Biochemist: The target is a DUF4168 domain-containing protein from Maricaulis: MTDAQAPEQFELTDQHVTAFIHAATGINAVVEDLGPQIEAAETEDTRQQLQMQAQAQMAEIVTDAGLTVVQYNSIANAAQSDEDIANRIRMTAEAMDTQQ

The starting binder is a nanobody: EVQLVESGGGLVQPGGSLRLSCAASGFTLFFARMYWVRQAPGKGLEWVSEIIWFLSQKKYADSVEGRFTISRDNAKNTLYLQMNSLRPEDTAVYYCAKIGFTIYSIRLMLKSRGQGTLVTVSS

Predicted starting complex, target first:
């Protein structure tokens, strides 16, 4: 018998924050690679193709880091408006750098 | 609500300097990927510079490397672009922009920008 997951069991854990930082780092690399190309695209068709390519790469990075896309995007959105979440992410990222 | 307001543009002679400001509200610059783009008359948008949350590193387009400096002041929640040794080809409307970290942010890249500030470099 497998337990069904409930929506309220998703809480922002240290493991989620660590996975978020790994995923966000990889996502930043995709933006650095494809962002200038998207800005410079000569046609809307080329721009859309580059945007879809970037989004697909980002989704794969997120799932490889151990988060669902919904979880990842929720953390990213919350960090922009919730000072406590943003500070927690910053502090975790700093701790990860120290341990290396 | 997220707002970005550029200022500091104007008319300047070749070889001159200007400092552009981008006042941000509705979010903190610390957890944001911020960049500058410009649009010369009759041309498309060109990426100019960016500053990245995770790194102390700043990046610049080849055309402005060594002449422009991007910076931020977290206490004022303001992004800056210091432009030195200005050339006529730097004439453009300059926009600051924000890219969030969601996987959909890349599609909204140009929609998260301010109204722009005009820089004219002419003798």
């Amino acid at each position: 018998m497998t337990d069904a997951q409930a929506p309220e069991q998703f809480e922002l854990t240290d493991q989620h924050v660590t996975a978020f930082i790994h995923a966000a780092t990889g996502i930043n690399a995709v933006v650095e690679d494809l962002g200038p190309q998207i800005e410079a695209a000569e046609t809307e068709d080329t721009r859309q193709q580059l945007q879809m390519q970037a989004q697909a790469q980002m989704a794969e990075i997120v799932t490889d880091a151990g988060l669902t896309v919904v979880q990842y995007n929720s953390i990213a959105n919350a960090a922009q408006s919730d000072e406590d979440i943003a500070n927690r992410i910053r502090m975790t990222a700093e701790a990860m750098d120290t341990q290396q | 609500e997220v707002q970005l307001v550029e200022s500091g543009g104007g008319l300047v002679q070749p070889g001159g300097s200007l400092r552009l400001s981008c006042a941000a509200s509705g979010f903190t610059l610390f957890f944001a990927r911020m960049y500058w783009v410009r649009q010369a008359p009759g041309k498309g948008l060109e990426w100019v510079s960016e500053i990245i949350w995770f790194l102390s590193q700043k990046k610049y387009a080849d055309s402005v490397e060594g002449r422009f400096t991007i910076s931020r002041d977290n206490a004022k929640n303001t992004l800056y672009l210091q432009m030195n040794s200005l050339r006529p080809e730097d004439t453009a409307v300059y926009y600051c922009a924000k890219i969030g970290f969601t996987i959909y942010s890349i599609r909204l890249m140009l929609k998260s920008r301010g109204q722009g500030t005009l820089v004219t470099v002419s003798s």

Where do they meet?

Structural biologist: On the target's helices. Numbering each chain sequentially, the binder's CDR1 and CDR2 loops lie around target Ala24 and Asn28, with CDR1 extending to Ile89 and Arg90. CDR3 covers target residues including Ile38, Met58, Tyr72 and Asn73. All structures and binding effects here are computed, with nothing measured.

Biochemist: For the first step, estimate whether I106T improves, impairs or maintains binding.

Structural biologist: It is predicted to impair binding severely. Binder Ile106 nestles among target Val31, Ile38 and Ala54, while the threonine variant has no reliable placement. A hydroxyl probably suits that greasy patch poorly. The starting design remains the current lead.

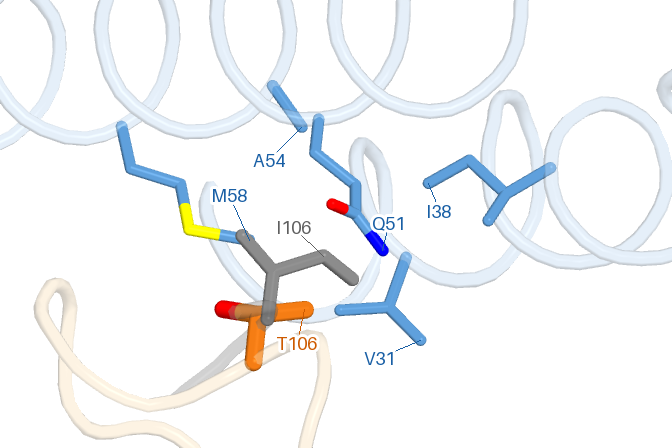
I106T near target Val31, Ile38 and Ala54, with the old side chain gray, the new one orange and target residues blue. These views use one predicted model apiece and draw its polar contacts as dashes; only those that persist from model to model count as bonds in the text.

Biochemist: Would you expect T102L to loosen the binder's hold?

Structural biologist: Yes, the predicted hold loosens greatly, so the swap is dropped. Binder Thr102 rests against target Asn73. With leucine the pose is uncertain, so I can only infer that this polar spot prefers a compact side chain.

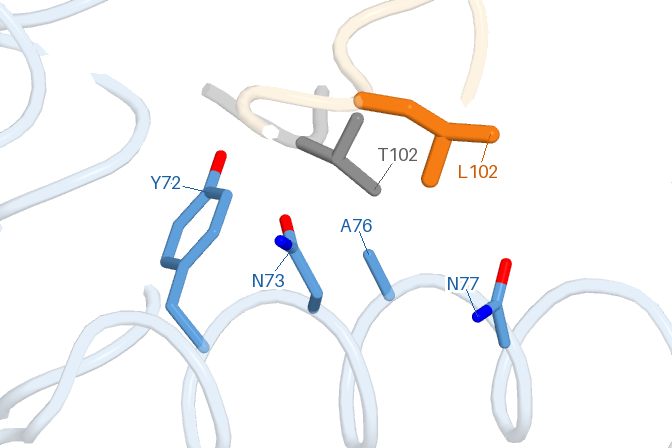
T102L beside target Tyr72, Asn73, Ala76 and Asn77.

Biochemist: How would F54L change the interaction?

Structural biologist: It would weaken it, by the prediction. Binder Phe54 touches target Ala24, and the leucine variant cannot be placed with confidence. Losing the broad ring may cost useful surface in this setting. The current lead stands.

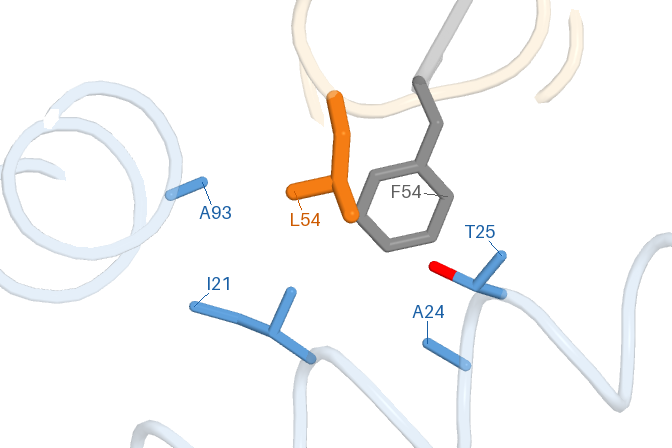
F54L near target Ile21, Ala24, Thr25 and Ala93.

Biochemist: Is I103D/Y104I a stronger or weaker binder than the current lead?

Structural biologist: Much weaker, as computed, and it is discarded. Binder Ile103 sits among target Gln55, Met58, Ala59, Val69 and Tyr72, with a backbone hydrogen bond to Asn73. Binder Tyr104 meets target Gln55 and Asn73. The variant has no dependable pose. Burying aspartate's charge in a largely hydrophobic pocket is a plausible cause, but neither swap is isolated.

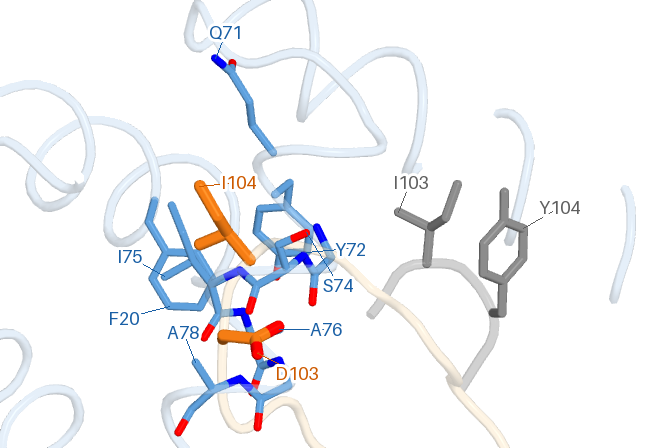
I103D/Y104I laid onto the earlier design's pose, near target Tyr72, Asn73 and Ala76.

Biochemist: How does R33F alter recognition of the target?

Structural biologist: Predicted recognition improves, making this the current lead. Binder Arg33 hydrogen-bonds to target Asn28 and touches Val31, whereas phenylalanine lies against Val31 and Glu32. A neutral ring may suit the valine's surroundings better. Binder Thr28 and Phe31 also gain backbone hydrogen bonds to target Gln80, although Phe31 leaves target Phe20.

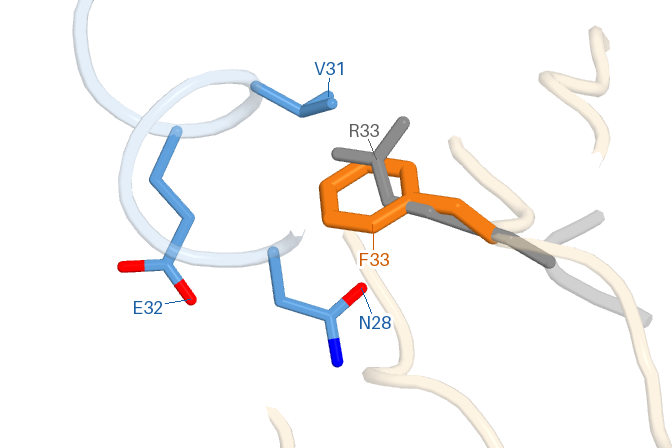
R33F beside target Asn28, Val31 and Glu32.

Biochemist: Tell me whether I99R leaves binding better or worse.

Structural biologist: Worse in the prediction, so isoleucine stays. Binder Ile99 only grazes target Val31. Arginine contacts it and hydrogen-bonds to target Asn28, but the pose shifts and the backbone bonds to target Gln80 disappear. Accommodating the long, charged side chain seems to cost more than it gains.

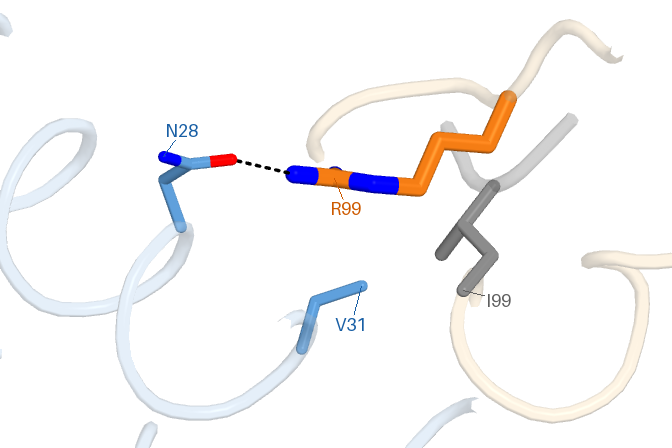
I99R with target Asn28 and Val31.

Biochemist: What is your estimate for W53A/F54L: improved, impaired or maintained binding?

Structural biologist: Greatly improved, by the computation, and both swaps join the current lead. Binder Trp53 leans on target Ala24, while Ala53 makes a backbone hydrogen bond to target Asn28. Binder Phe54 now touches target Ile21 and Ala93, and leucine keeps Ile21. Binder Phe33 also reaches target Ile27. Less bulk may let the loop settle. F54L alone was unfavorable, which points toward W53A, but that was before R33F, so the credit is uncertain.

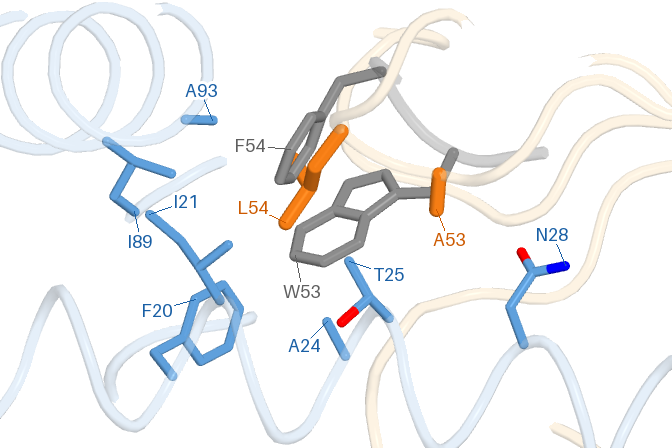
W53A/F54L near target Ile21, Ala24, Asn28 and Ala93.

Biochemist: Would you expect I52F to loosen the hold?

Structural biologist: No, the modelled hold tightens greatly, and the swap is carried forward. Binder Ile52 touches target Asn28, while phenylalanine spans Ala24, Thr25 and Asn28. A flat ring across neighboring helical turns apparently outweighs losing the salt bridge from binder Lys59 to target Glu32. Binder Val37 also gains contact with target Glu39, and binder Leu54 with target Ile89.

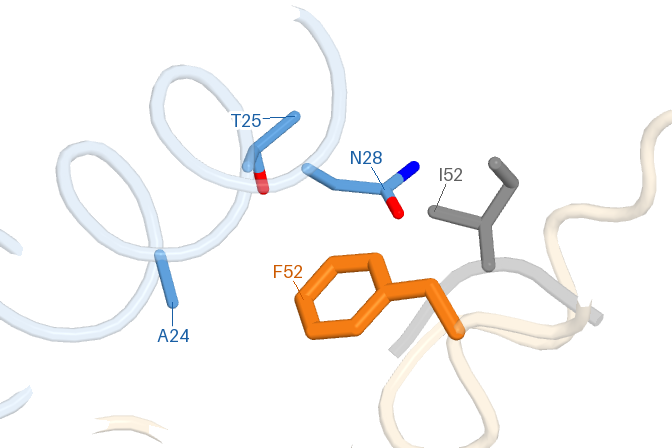
I52F beside target Ala24, Thr25 and Asn28.

Biochemist: How would T28S change the interaction?

Structural biologist: It is expected to change little, and the current lead keeps Thr28. Either residue makes a backbone hydrogen bond to target Gln80, which presumably has no need of threonine's methyl group.

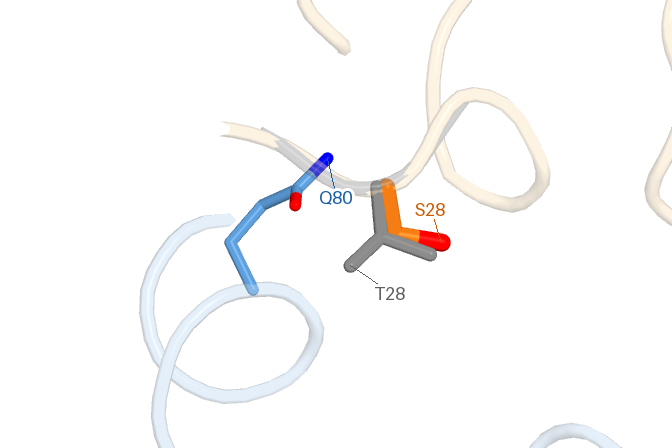
T28S next to target Gln80.

Biochemist: Is F52I/R107K stronger or weaker than the current lead?

Structural biologist: Far weaker, as predicted, so neither swap is kept. Binder residue 52 gives up target Ala24 and Thr25, retaining Asn28. Binder Arg107 touches target Gln51 and hydrogen-bonds to Gln55, whereas lysine scarcely reaches either. Undoing I52F could explain much of the loss, leaving lysine's share unknown.

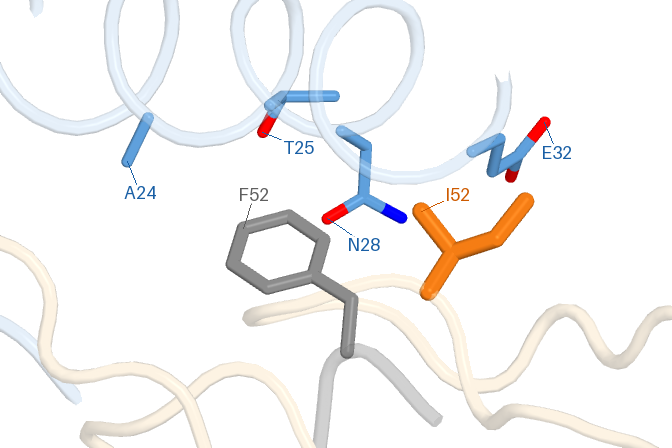
F52I near target Ala24, Thr25, Asn28 and Glu32.

Biochemist: How does F52W alter recognition?

Structural biologist: Computed recognition worsens sharply, and Phe52 stays. Tryptophan still covers target Ala24 and Thr25 but loses Asn28. The binder's Lys59 salt bridge returns, yet its framework residues Val37 and Trp47 lose target Glu39 and Val31, respectively. The larger ring may prevent close seating.

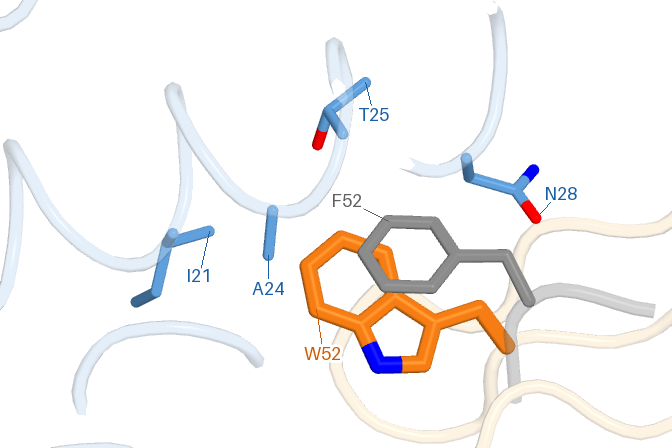
F52W with target Ile21, Ala24, Thr25 and Asn28.

Biochemist: Tell me whether F33M/R107N leaves binding better or worse.

Structural biologist: Much worse in the model, so the current lead stands. Methionine keeps binder Phe33's contacts with target Asn28 and Val31 but misses Ile27. Binder Asn107 has no stable partner, where arginine reaches target Gln51 and Gln55. Hydrogen bonds to target Gln80 and Glu39 vanish too. The lost ring, the shorter reach or both could be responsible.

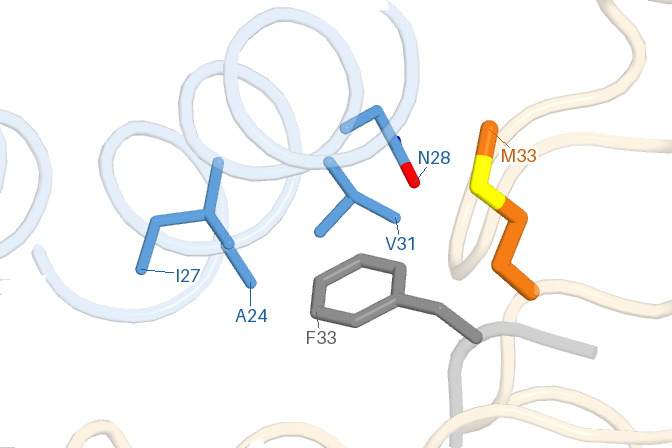
F33M near target Ala24, Ile27, Asn28 and Val31.

Biochemist: Estimate whether F27S/T28Y improves, impairs or maintains binding.

Structural biologist: It is predicted to impair it, and the pair is dropped. Binder Phe27 only brushes target Gln80, while serine hydrogen-bonds to it. Binder Tyr28 keeps threonine's backbone bond and also rests against that glutamine. Binder Leu54 loses target Ile89, but the contacts mostly look like gains and don't readily explain the result.

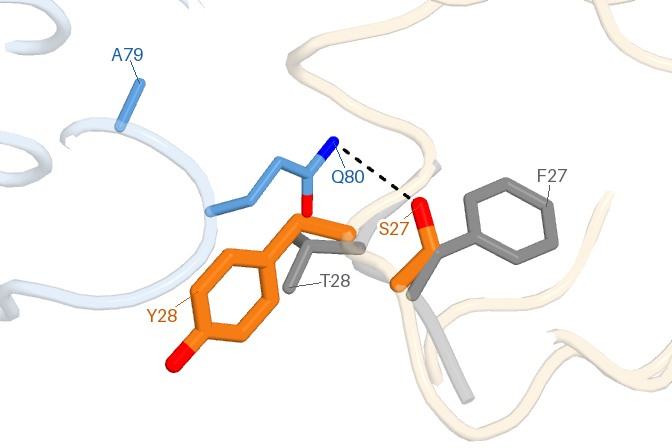
F27S/T28Y beside target Ala79 and Gln80.

Biochemist: Would you expect F52Q/T102E to loosen the hold?

Structural biologist: Yes, the predicted hold is far looser, and neither swap is kept. Binder Gln52 retains target Asn28 and hydrogen-bonds to Glu32, but abandons Ala24 and Thr25. Binder Glu102 merely skims target Asn73 and its neighbors, where threonine sits close. Both swaps plausibly sacrifice fit, though their effects can't be separated.

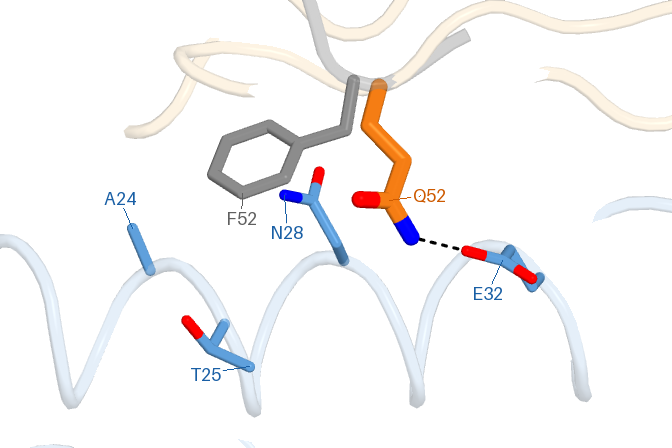
F52Q near target Ala24, Thr25, Asn28 and Glu32.

Biochemist: How would I106V change the interaction?

Structural biologist: Hardly at all, by the prediction, so Ile106 stays. In the current lead it touches target Ile38, Ala54, Gln55 and Met58, with a backbone hydrogen bond to Gln51. Valine loses only Ile38. Since valine resembles threonine in shape, polarity is the likelier problem with I106T, although that step used the starting design.

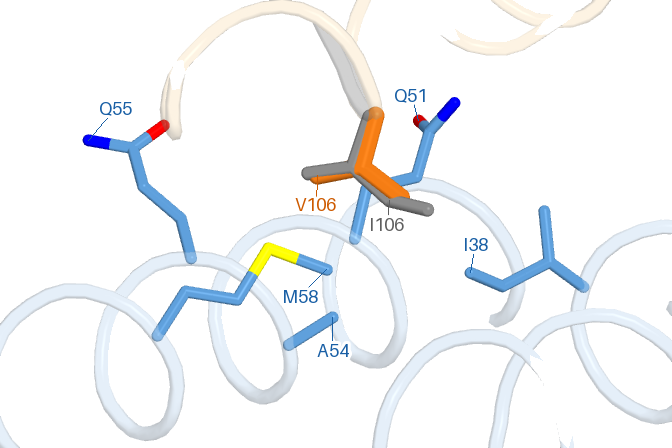
I106V among target Ile38, Gln51, Ala54, Gln55 and Met58.

Biochemist: Is F52G a stronger or weaker binder than the current lead?

Structural biologist: Much weaker, as modelled, and it is set aside. Without a side chain, binder residue 52 loses target Ala24 and Thr25 and hardly meets Asn28. Binder Phe33, Val37 and Trp47 also lose contacts, suggesting that the ring helps seat the wider interface.

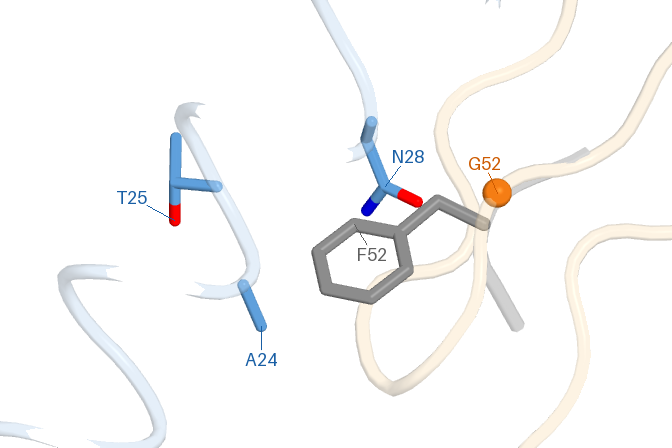
F52G with target Ala24, Thr25 and Asn28.

Biochemist: How does I99L alter recognition?

Structural biologist: Predicted recognition worsens greatly, so binder Ile99 is retained. Both isomers touch target Val31, so that contact doesn't explain it. However, binder Trp47 loses target Val31 and Gly35, and binder Arg113 loses its salt bridge to target Glu39. The different branching may disturb how the framework meets the helix.

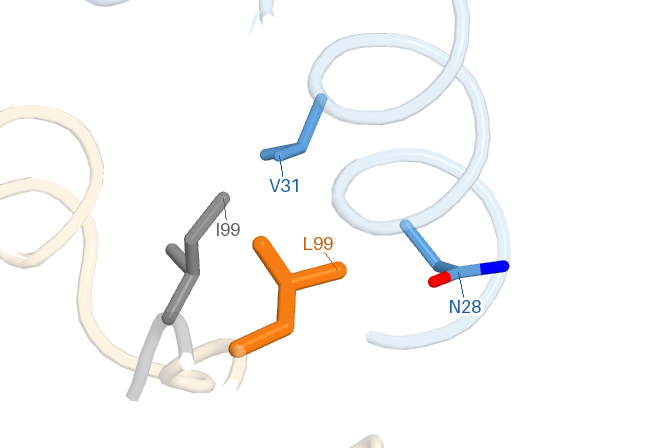
I99L beside target Asn28 and Val31.

Biochemist: Tell me whether F52Y leaves binding better or worse.

Structural biologist: Far worse, by the computation, and Phe52 stays. Tyrosine keeps target Asn28 and hydrogen-bonds to Glu32 but leaves Ala24 and Thr25. The pose shifts, and binder Phe31 loses its backbone bond to target Gln80. The added hydroxyl probably cannot be accommodated with the ring where phenylalanine holds it.

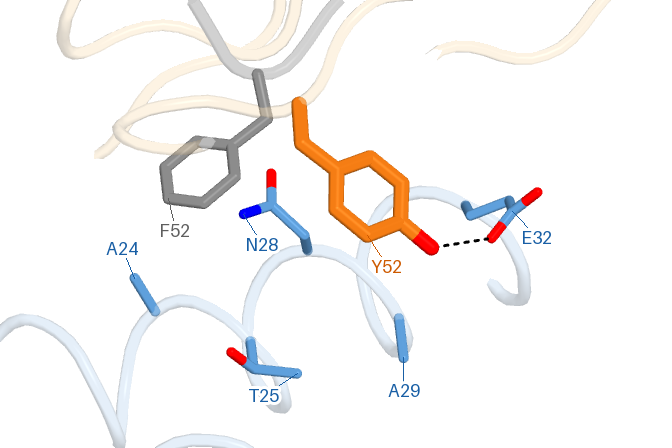
F52Y near target Ala24, Thr25, Asn28, Ala29 and Glu32.

Biochemist: Which design comes out best overall?

Structural biologist: The one carrying R33F/I52F/W53A/F54L. It is predicted to bind far better than the start, with a confidently modelled interface: EVQLVESGGGLVQPGGSLRLSCAASGFTLFFAFMYWVRQAPGKGLEWVSEIFALLSQKKYADSVEGRFTISRDNAKNTLYLQMNSLRPEDTAVYYCAKIGFTIYSIRLMLKSRGQGTLVTVSS

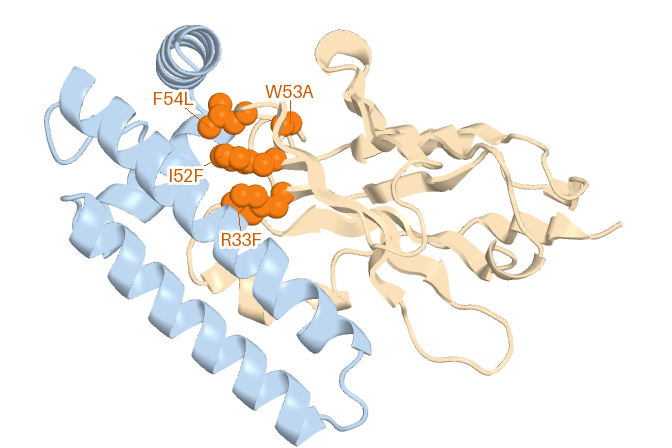
The final complex, with the target pale blue, the binder pale orange and the side chains of R33F/I52F/W53A/F54L as orange spheres.

Biochemist: So what does this target want from a binder?

Structural biologist: The predictions favor closely fitted hydrophobic side chains along the helix from target Ile21 to Val31. That means phenylalanine at binder positions 33 and 52, isoleucine at 99, and the smaller Ala53 and Leu54 taken together. In CDR3, they favor isoleucine or valine at 106 and compact threonine at 102. Binder Ile103, Tyr104 and Arg107 look worth keeping, though the evidence comes from paired swaps. They also favor preserving CDR1's backbone bonds to target Gln80, with threonine or serine at binder position 28, and the framework's contacts around target Glu39.

Avoid polar or charged side chains in CDR3's hydrophobic contacts, leucine or arginine at binder position 99, and smaller, larger or more polar replacements for Phe52. In these predictions, a new hydrogen bond does not make up for disturbing the surrounding fit.